The starting design is an 83-residue helical minibinder set against the DUF4174 domain-containing protein of Vibrio inusitatus. Nothing here was measured: every structure and every outcome is a computed prediction.

Target: MASMKNGKEINSLSDFKWNYRVILINQLHSDIDFQNVLNTMSSEISERHIAWFLLTEGDVISNLNVRLSNDIQLQMQNTTASSNVVLIGKDGGIKMKLDELDLPAIFREIDSMPMRQAEMNNQLL

Starting binder: SSRRRLRRILRAFRRLKRAKGLSLREKVRIVKSIQEAFYLLIEDVWKGEASKEEKKRLYKGWSAFMKFKRRLEKDNGIPFIAV

Predicted complex (target, then binder):
């Protein structure tokens, strides 16, 4: 139990490559309860292997139970400096930038990707 | 070719499964390398003109690898091989 507090710390966005698509959401300028919206769509988020990170004044909130280093938190801040919402694909590339969270648009973008189509159709049978 | 790439990936996976004396850190490094190779191949196969049989072989290999990865994660208390 105590050793879980000393578990692996995540130091870079690149550590999510090939396991998760990432949504970064800069909430510093919004009163919208993005966490509630994200939790409402948790099934759809999980199905698409999405890790989301909500940047607030004092903390980063996520659907993953991980510890984030100062290095990755700075990287997240820099990545959202010009757009409040950023979608990063499993290959680590930025796929979408938005001024506000639009999960339906994000889901449509993800669903158009070759990797997602392979996942959905199980066509690797 | 995609068949040659898949064969190379599966050889690396077999070596990992049968390896003795590897530390967890070494195993994780090899898992990350194999995982990346699989996803790059999946991207190319889905964009290209690969046959149904090539896709089927790729999926079988990928599924076996992902099962191994999940077992390694569970056995060692790592949520996603510390990617």
């Amino acid at each position: 139990m105590a050793s879980m507090k000393n578990g692996k710390e995540i130091n870079s966005l690149s550590d999510f490559k090939w396991n998760y698509r990432v949504i970064l959401i800069n909430q510093l300028h919004s009163d919208i309860d993005f966490q509630n919206v994200l939790n409402t769509m948790s099934s759809e988020i999980s199905e698409r292997h999405i890790a989301w990170f909500l940047l607030t004044e004092g903390d980063v909130i996520s659907n993953l139970n991980v510890r984030l280093s100062n290095d990755i938190q700075l990287q997240m801040q820099n990545t959202t400096a010009s757009s409040n919402v950023v979608l990063i694909g499993k290959d680590g590339g930025i796929k979408m930038k938005l001024d506000e969270l639009d999960l339906p648009a994000i889901f449509r973008e993800i669903d158009s990707m070759p990797m997602r189509q392979a996942e959905m159709n199980n066509q690797l049978l | 070719s995609s068949r040659r790439r898949l064969r190379r990936i599966l050889r690396a996976f077999r070596r990992l499964k049968r390896a003795k004396g590897l530390s967890l850190r070494e195993k994780v490094r090899i898992v990350k390398s194999i995982q990346e190779a699989f996803y790059l191949l999946i991207e190319d196969v889905w964009k290209g003109e690969a046959s149904k049989e090539e896709k089927k072989r790729l999926y079988k290999g990928w599924s076996a690898f992902m099962k191994f990865k999940r077992r390694l994660e569970k056995d060692n208390g790592i949520p996603f091989i510390a990617v």

The binder's second helix makes most of the contact. Its Q35, E36, Y39 and L40 surround the target's loop residue W18, while Y39, I42, E43 and W46 cover the target's helical P114 and M115. On the third helix, W62 meets target L124, and K69 joins Q35 in hydrogen bonding to target N19.

## Mutant 1

There is reason to expect that Y39K, K56Y, L58F and K69Y together make binding much weaker. No reliable pose emerges, so only the old contacts offer clues. Binder Y39 spans target W18 and M115, and a flexible, charged lysine probably cannot replace its flat ring. Positions 56 and 58 have no steady contact to lose.

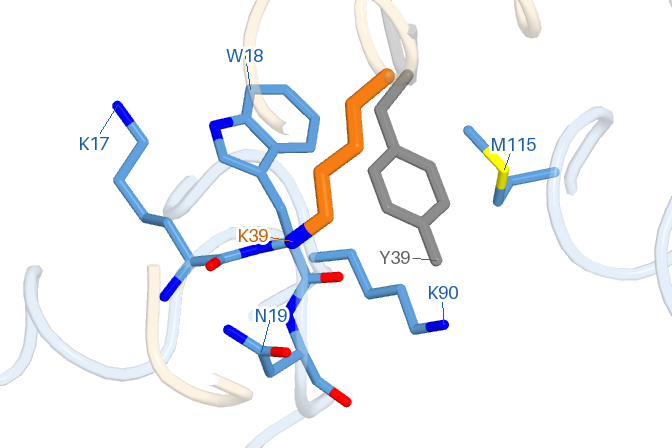
Y39K overlaid on the earlier pose near target W18 and M115, with the old side chain gray, the new one orange and target residues blue. Only one of the repeated predictions is pictured each time, with dashes for its possible hydrogen bonds; a bond that most other predictions lack is treated as absent in the text.

## Mutant 2

Modelling places I42L, E43K, W62L and V83E far below the best design so far, with no dependable pose. Binder I42 and E43 both lie against target M115, so reshaping one and reversing the other's charge may disturb that patch. W62L also shrinks the side chain facing target L124.

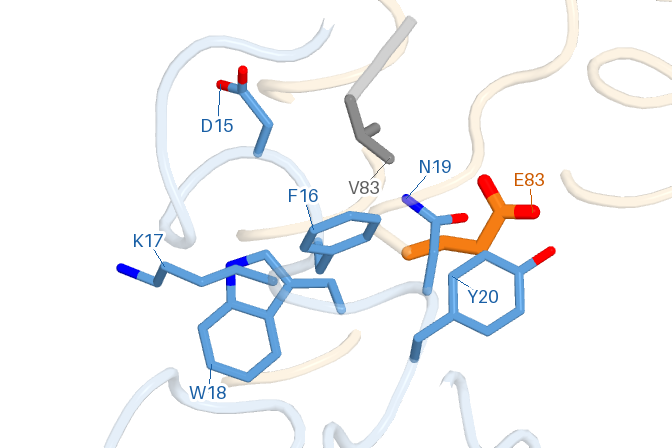
V83E overlaid on the earlier pose near target W18, N19 and Y20.

## Mutant 3

With E36L, L40A, Y59F and F80L, predicted affinity is much lower, and the binder's placement is uncertain. The first two replacements alter side chains touching target W18. Alanine at 40 plausibly leaves that large ring less covered.

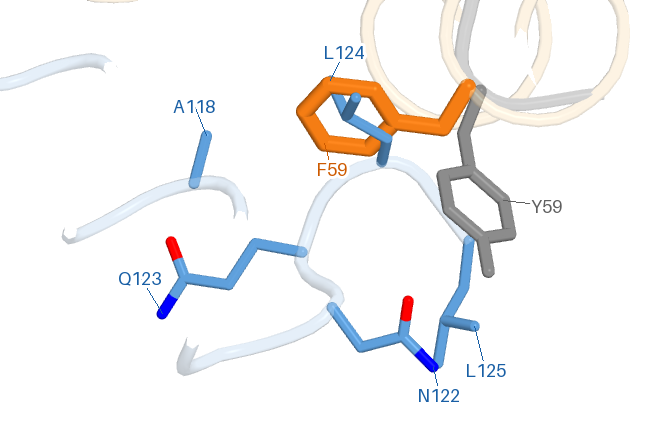
Y59F overlaid on the earlier pose near target A118 and N122.

## Mutant 4

Q35T, E36I, E43V and F80L are expected to weaken binding greatly, and yield no trustworthy pose. Binder Q35 hydrogen bonds to the target's W18 backbone and N19, which threonine may be too short to reach. Threonine, isoleucine and valine also branch next to the backbone, and three such additions could strain one helix.

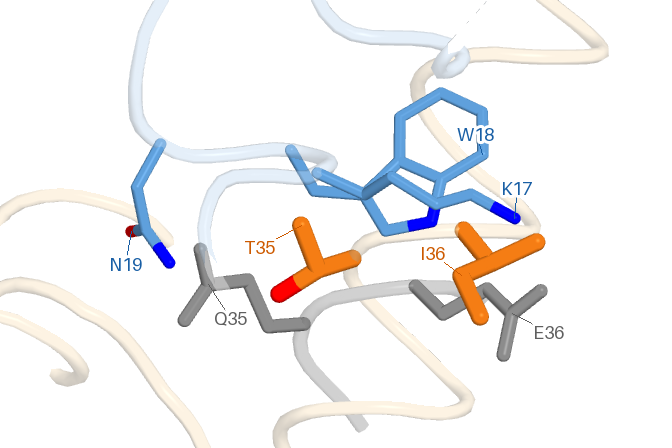
Q35T and E36I beside target W18 and N19.

## Mutant 5

The calculation puts Y39Q, W46Y, K69E and F80P far behind the best design so far, without settling on a pose. The binder loses its ring between target W18 and M115, and gets a smaller one over P114. Proline stacks well against aromatic faces, so tryptophan's breadth may matter there.

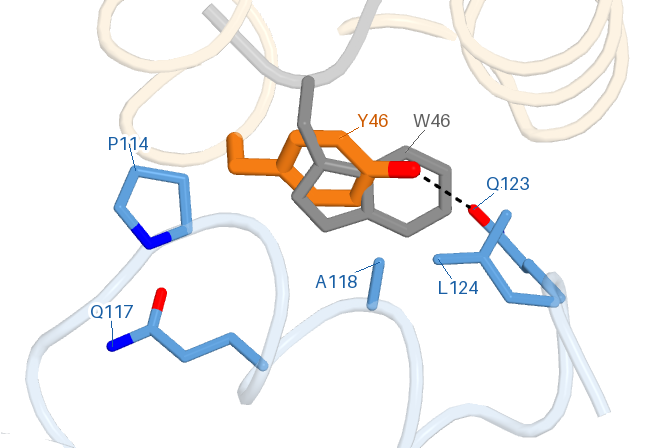
W46Y beside target P114 and Q117.

## Mutant 6

The mutant carrying E43V, W62Y, F80N and V83H has much lower predicted affinity and no convincing pose. Binder positions 80 and 83 make no steady contact beforehand, which points tentatively to the other two. Valine may lack glutamate's reach toward target M115, and tyrosine offers target L124 less surface than tryptophan.

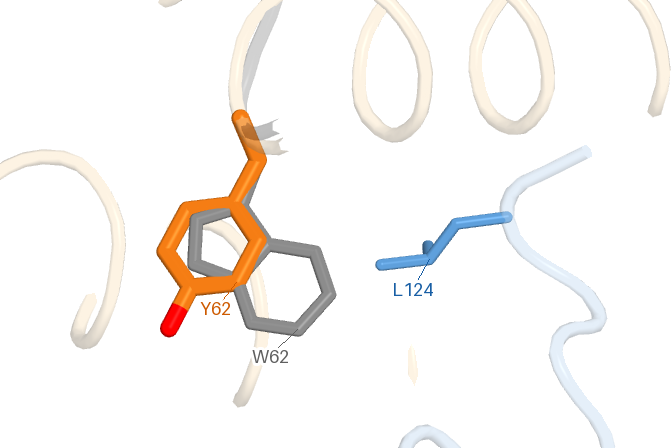
W62Y overlaid on the earlier pose near target L124.

## Mutant 7

Y39I, E43Y, K69M and A82M together are predicted to bind far more weakly, again with the pose unresolved. Isoleucine keeps binder position 39 hydrophobic but lacks a flat face, while tyrosine at 43 may crowd target M115. Methionine at 69 cannot reproduce lysine's hydrogen bond to target N19.

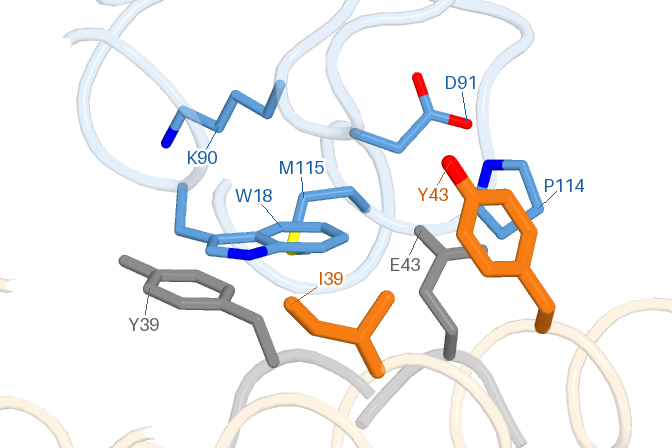
Y39I and E43Y near target W18, P114 and M115.

## Mutant 8

Prediction ranks E36V, E43M, Y59I and F80W below the best design so far. Methionine at binder position 43 might seem a natural partner for target M115, but this combination finds no reliable pose. The old contacts do not reveal which replacement is responsible.

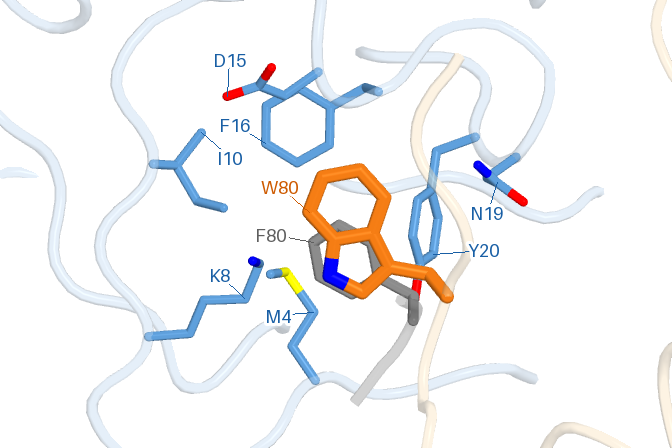
F80W near target I10, F16 and Y20.

## Mutant 9

For Q35Y, E36V, Y59F and K69N, predicted affinity is about the same as for the starting design, which stays the best design so far. The binder shifts. Its Y35 still touches target W18 but now hydrogen bonds to K90, V36 also lies against W18, and F59 meets A118.

The hydrogen bonds from binder positions 35 and 69 to target N19 disappear. New packing may compensate: binder Y39, I42 and W62 reach target D91, P114 and A118, respectively. E36V and Y59F, both seen in poorer mutants, are tolerable in this company.

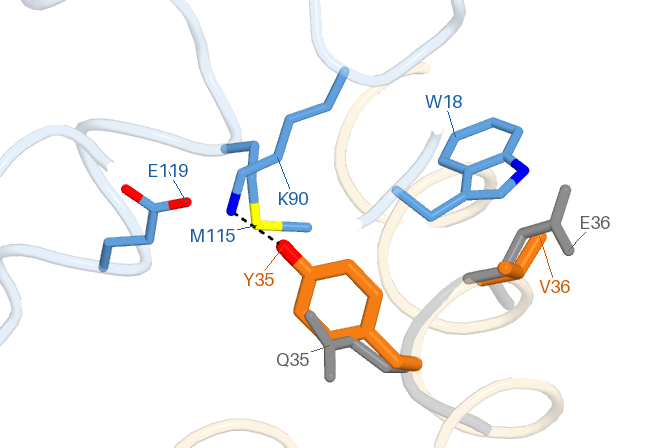
Q35Y and E36V near target W18 and K90, with the old binder overlaid on the new pose.

## Mutant 10

The expectation for E43G, W46L, Y59S and K60E is much weaker binding, and no clear pose forms. Glycine removes a binder side chain from target M115 and tends to loosen helices. Leucine replaces the broad ring over target P114, so two neighboring contacts probably thin out together.

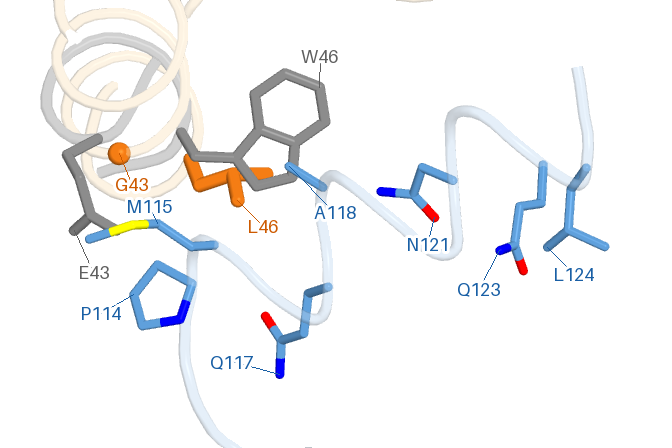
W46L and E43G beside target P114 and M115.

## Mutant 11

Modelling places Q35N, Y59L, F80A and V83L far above the best design so far, and all four are carried forward. The pose shifts. Where binder Y59 only grazed target N122, L59 nestles against N121, N122 and L125. The shorter N35 keeps the hydrogen bond to target N19 but gives up W18.

The binder's tail also engages. Unlike F80, A80 rests on target Y20 and hydrogen bonds to N19 through its backbone, perhaps because a small side chain allows a closer approach. L83 just brushes N19. Elsewhere, binder Y39, W46 and W62 gain target D91, N121 and E119, respectively. No single replacement can claim the improvement.

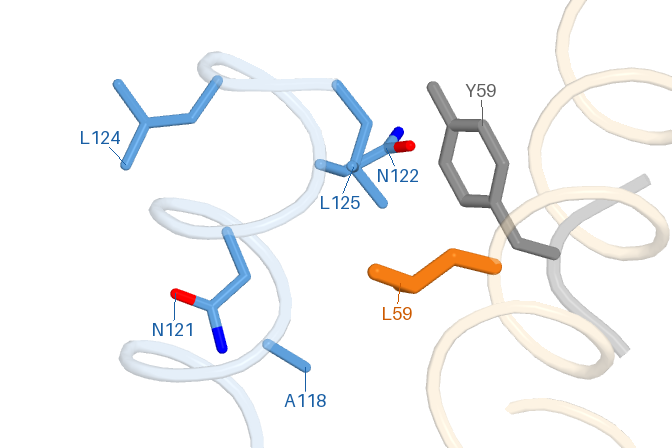
Y59L beside target N121, N122 and L125.

## Mutant 12

Adding L59F, W62F, K69R and L83A gives much lower predicted affinity and no dependable pose. Binder L59 and W62 both touch target N122, with W62 also covering M115 and E119. Changing both may spoil their joint fit, while arginine could alter the bond from position 69 to target N19.

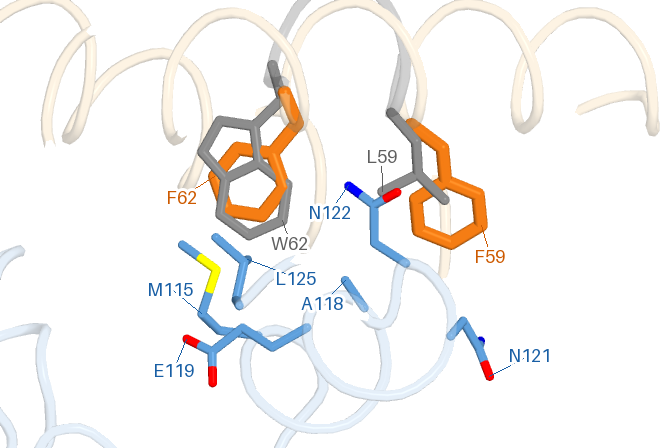
L59F and W62F near target M115, E119 and N122.

## Mutant 13

There is reason to expect much weaker binding from E36D, Y39F, L59V and S63P, which leave the pose undetermined. Proline at 63 probably disrupts the binder's third helix, and shorter side chains at 36 and 59 may pull away from their target partners. Y39F removes only a hydroxyl, but its effect cannot be separated from the rest.

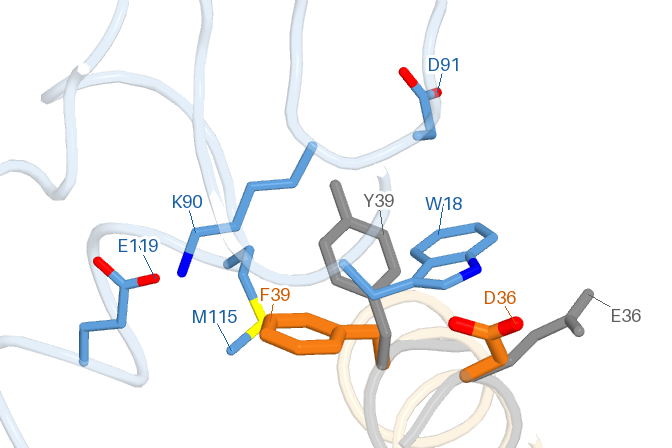
Y39F and E36D overlaid on the earlier pose near target W18 and K90.

## Mutant 14

The calculation ranks R3E, E49G, W62F and K67R above the best design so far, so these join the replacements from mutant 11. Only position 62 touches the target steadily. There, phenylalanine keeps E119, gains A118 and releases M115 and N122. W62F alone therefore seems unlikely to explain mutant 12, though the three other replacements may contribute here indirectly.

Binder Y39 now hydrogen bonds to target K90 and E119, and N35 to the W18 backbone. These gains appear to outweigh the loss of Y39's contact with target D91, I42's with M115, and E43's hydrogen bond to the M115 backbone.

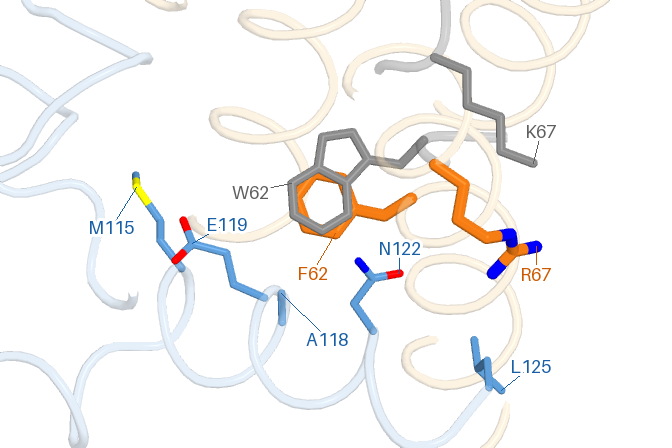
W62F and K67R, shown with target A118 and E119.

## Mutant 15

With E36Y, L40D, M66E and I81V, predicted affinity falls far below that of the best design so far, and no reliable pose remains. Aspartate at binder position 40 puts a charge where leucine covered target W18, a likely penalty. Valine at 81 trims a side chain that reaches target I10, F16 and Y20.

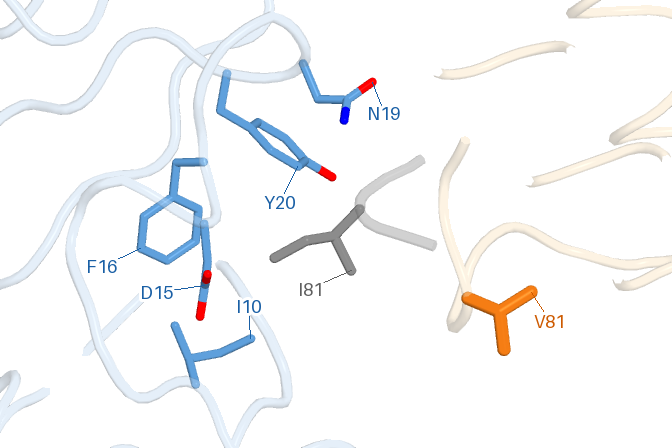
I81V overlaid on the earlier pose near target I10, F16 and Y20.

## Mutant 16

R25K, K69M, A80T and I81L are expected to make binding weaker. Binder positions 25 and 69 had little or no contact, but the tail changes markedly. T80 loses target Y20, L81 loses I10, F16 and Y20, and both merely skim N19. Leucine is as large as isoleucine, so branching may matter, or the bulkier threonine may displace the tail.

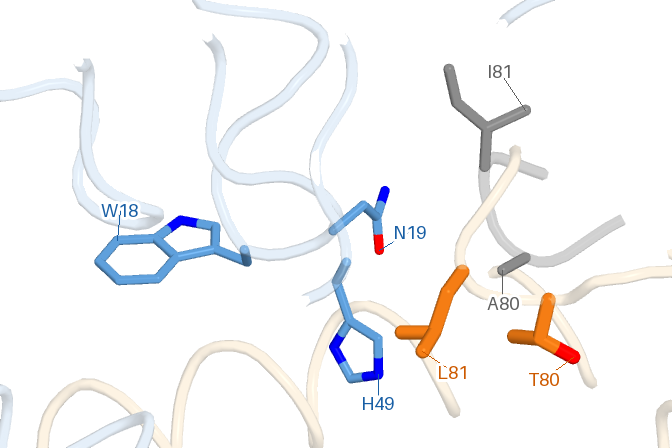
I81L and A80T near target W18 and N19, with the old binder overlaid on the new pose.

## What this target wants

The best design overall is mutant 14, carrying R3E, Q35N, E49G, Y59L, W62F, K67R, F80A and V83L. It is predicted to bind far better than the start, with a confidently modelled interface.

Final binder: SSERRLRRILRAFRRLKRAKGLSLREKVRIVKSINEAFYLLIEDVWKGGASKEEKKRLLKGFSAFMRFKRRLEKDNGIPAIAL

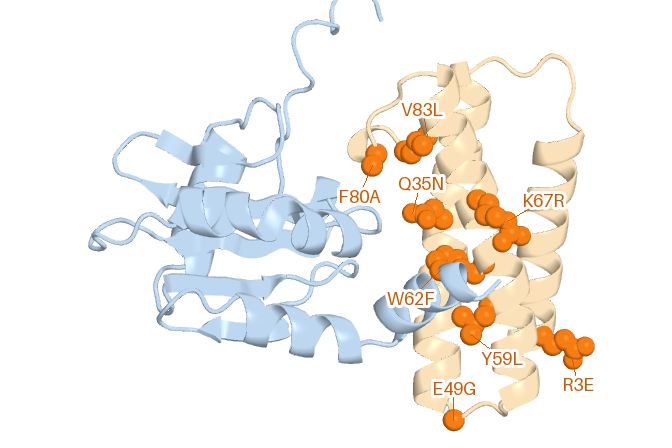
The final complex, with the target pale blue, the binder pale orange and side chains that differ from the start as orange spheres.

The predictions favor a second helix that covers both target W18 and the P114–M115 patch. Binder Y39 links the two, packing with its ring and hydrogen bonding to target K90 and E119. Around W18, the favored set is a small amide at 35, glutamate or possibly valine at 36, and hydrophobic leucine at 40. Over P114 and M115, it is isoleucine at 42, glutamate at 43 and a broad tryptophan at 46, which also hydrogen bonds to target Q117.

On the third helix, the predictions favor leucine at 59 and phenylalanine at 62, flanking target A118. In the tail, they favor a small alanine at 80, with isoleucine at 81 against the target's hydrophobic I10, F16 and Y20.

Every mutant that replaces binder Y39, L40, I42, E43, W46 or I81 has lower predicted affinity, although always alongside other replacements. With that caveat, the predictions argue against removing the rings at 39 and 46, putting charge at 40, placing proline within the third helix, or reshaping the tail once it lies against the target.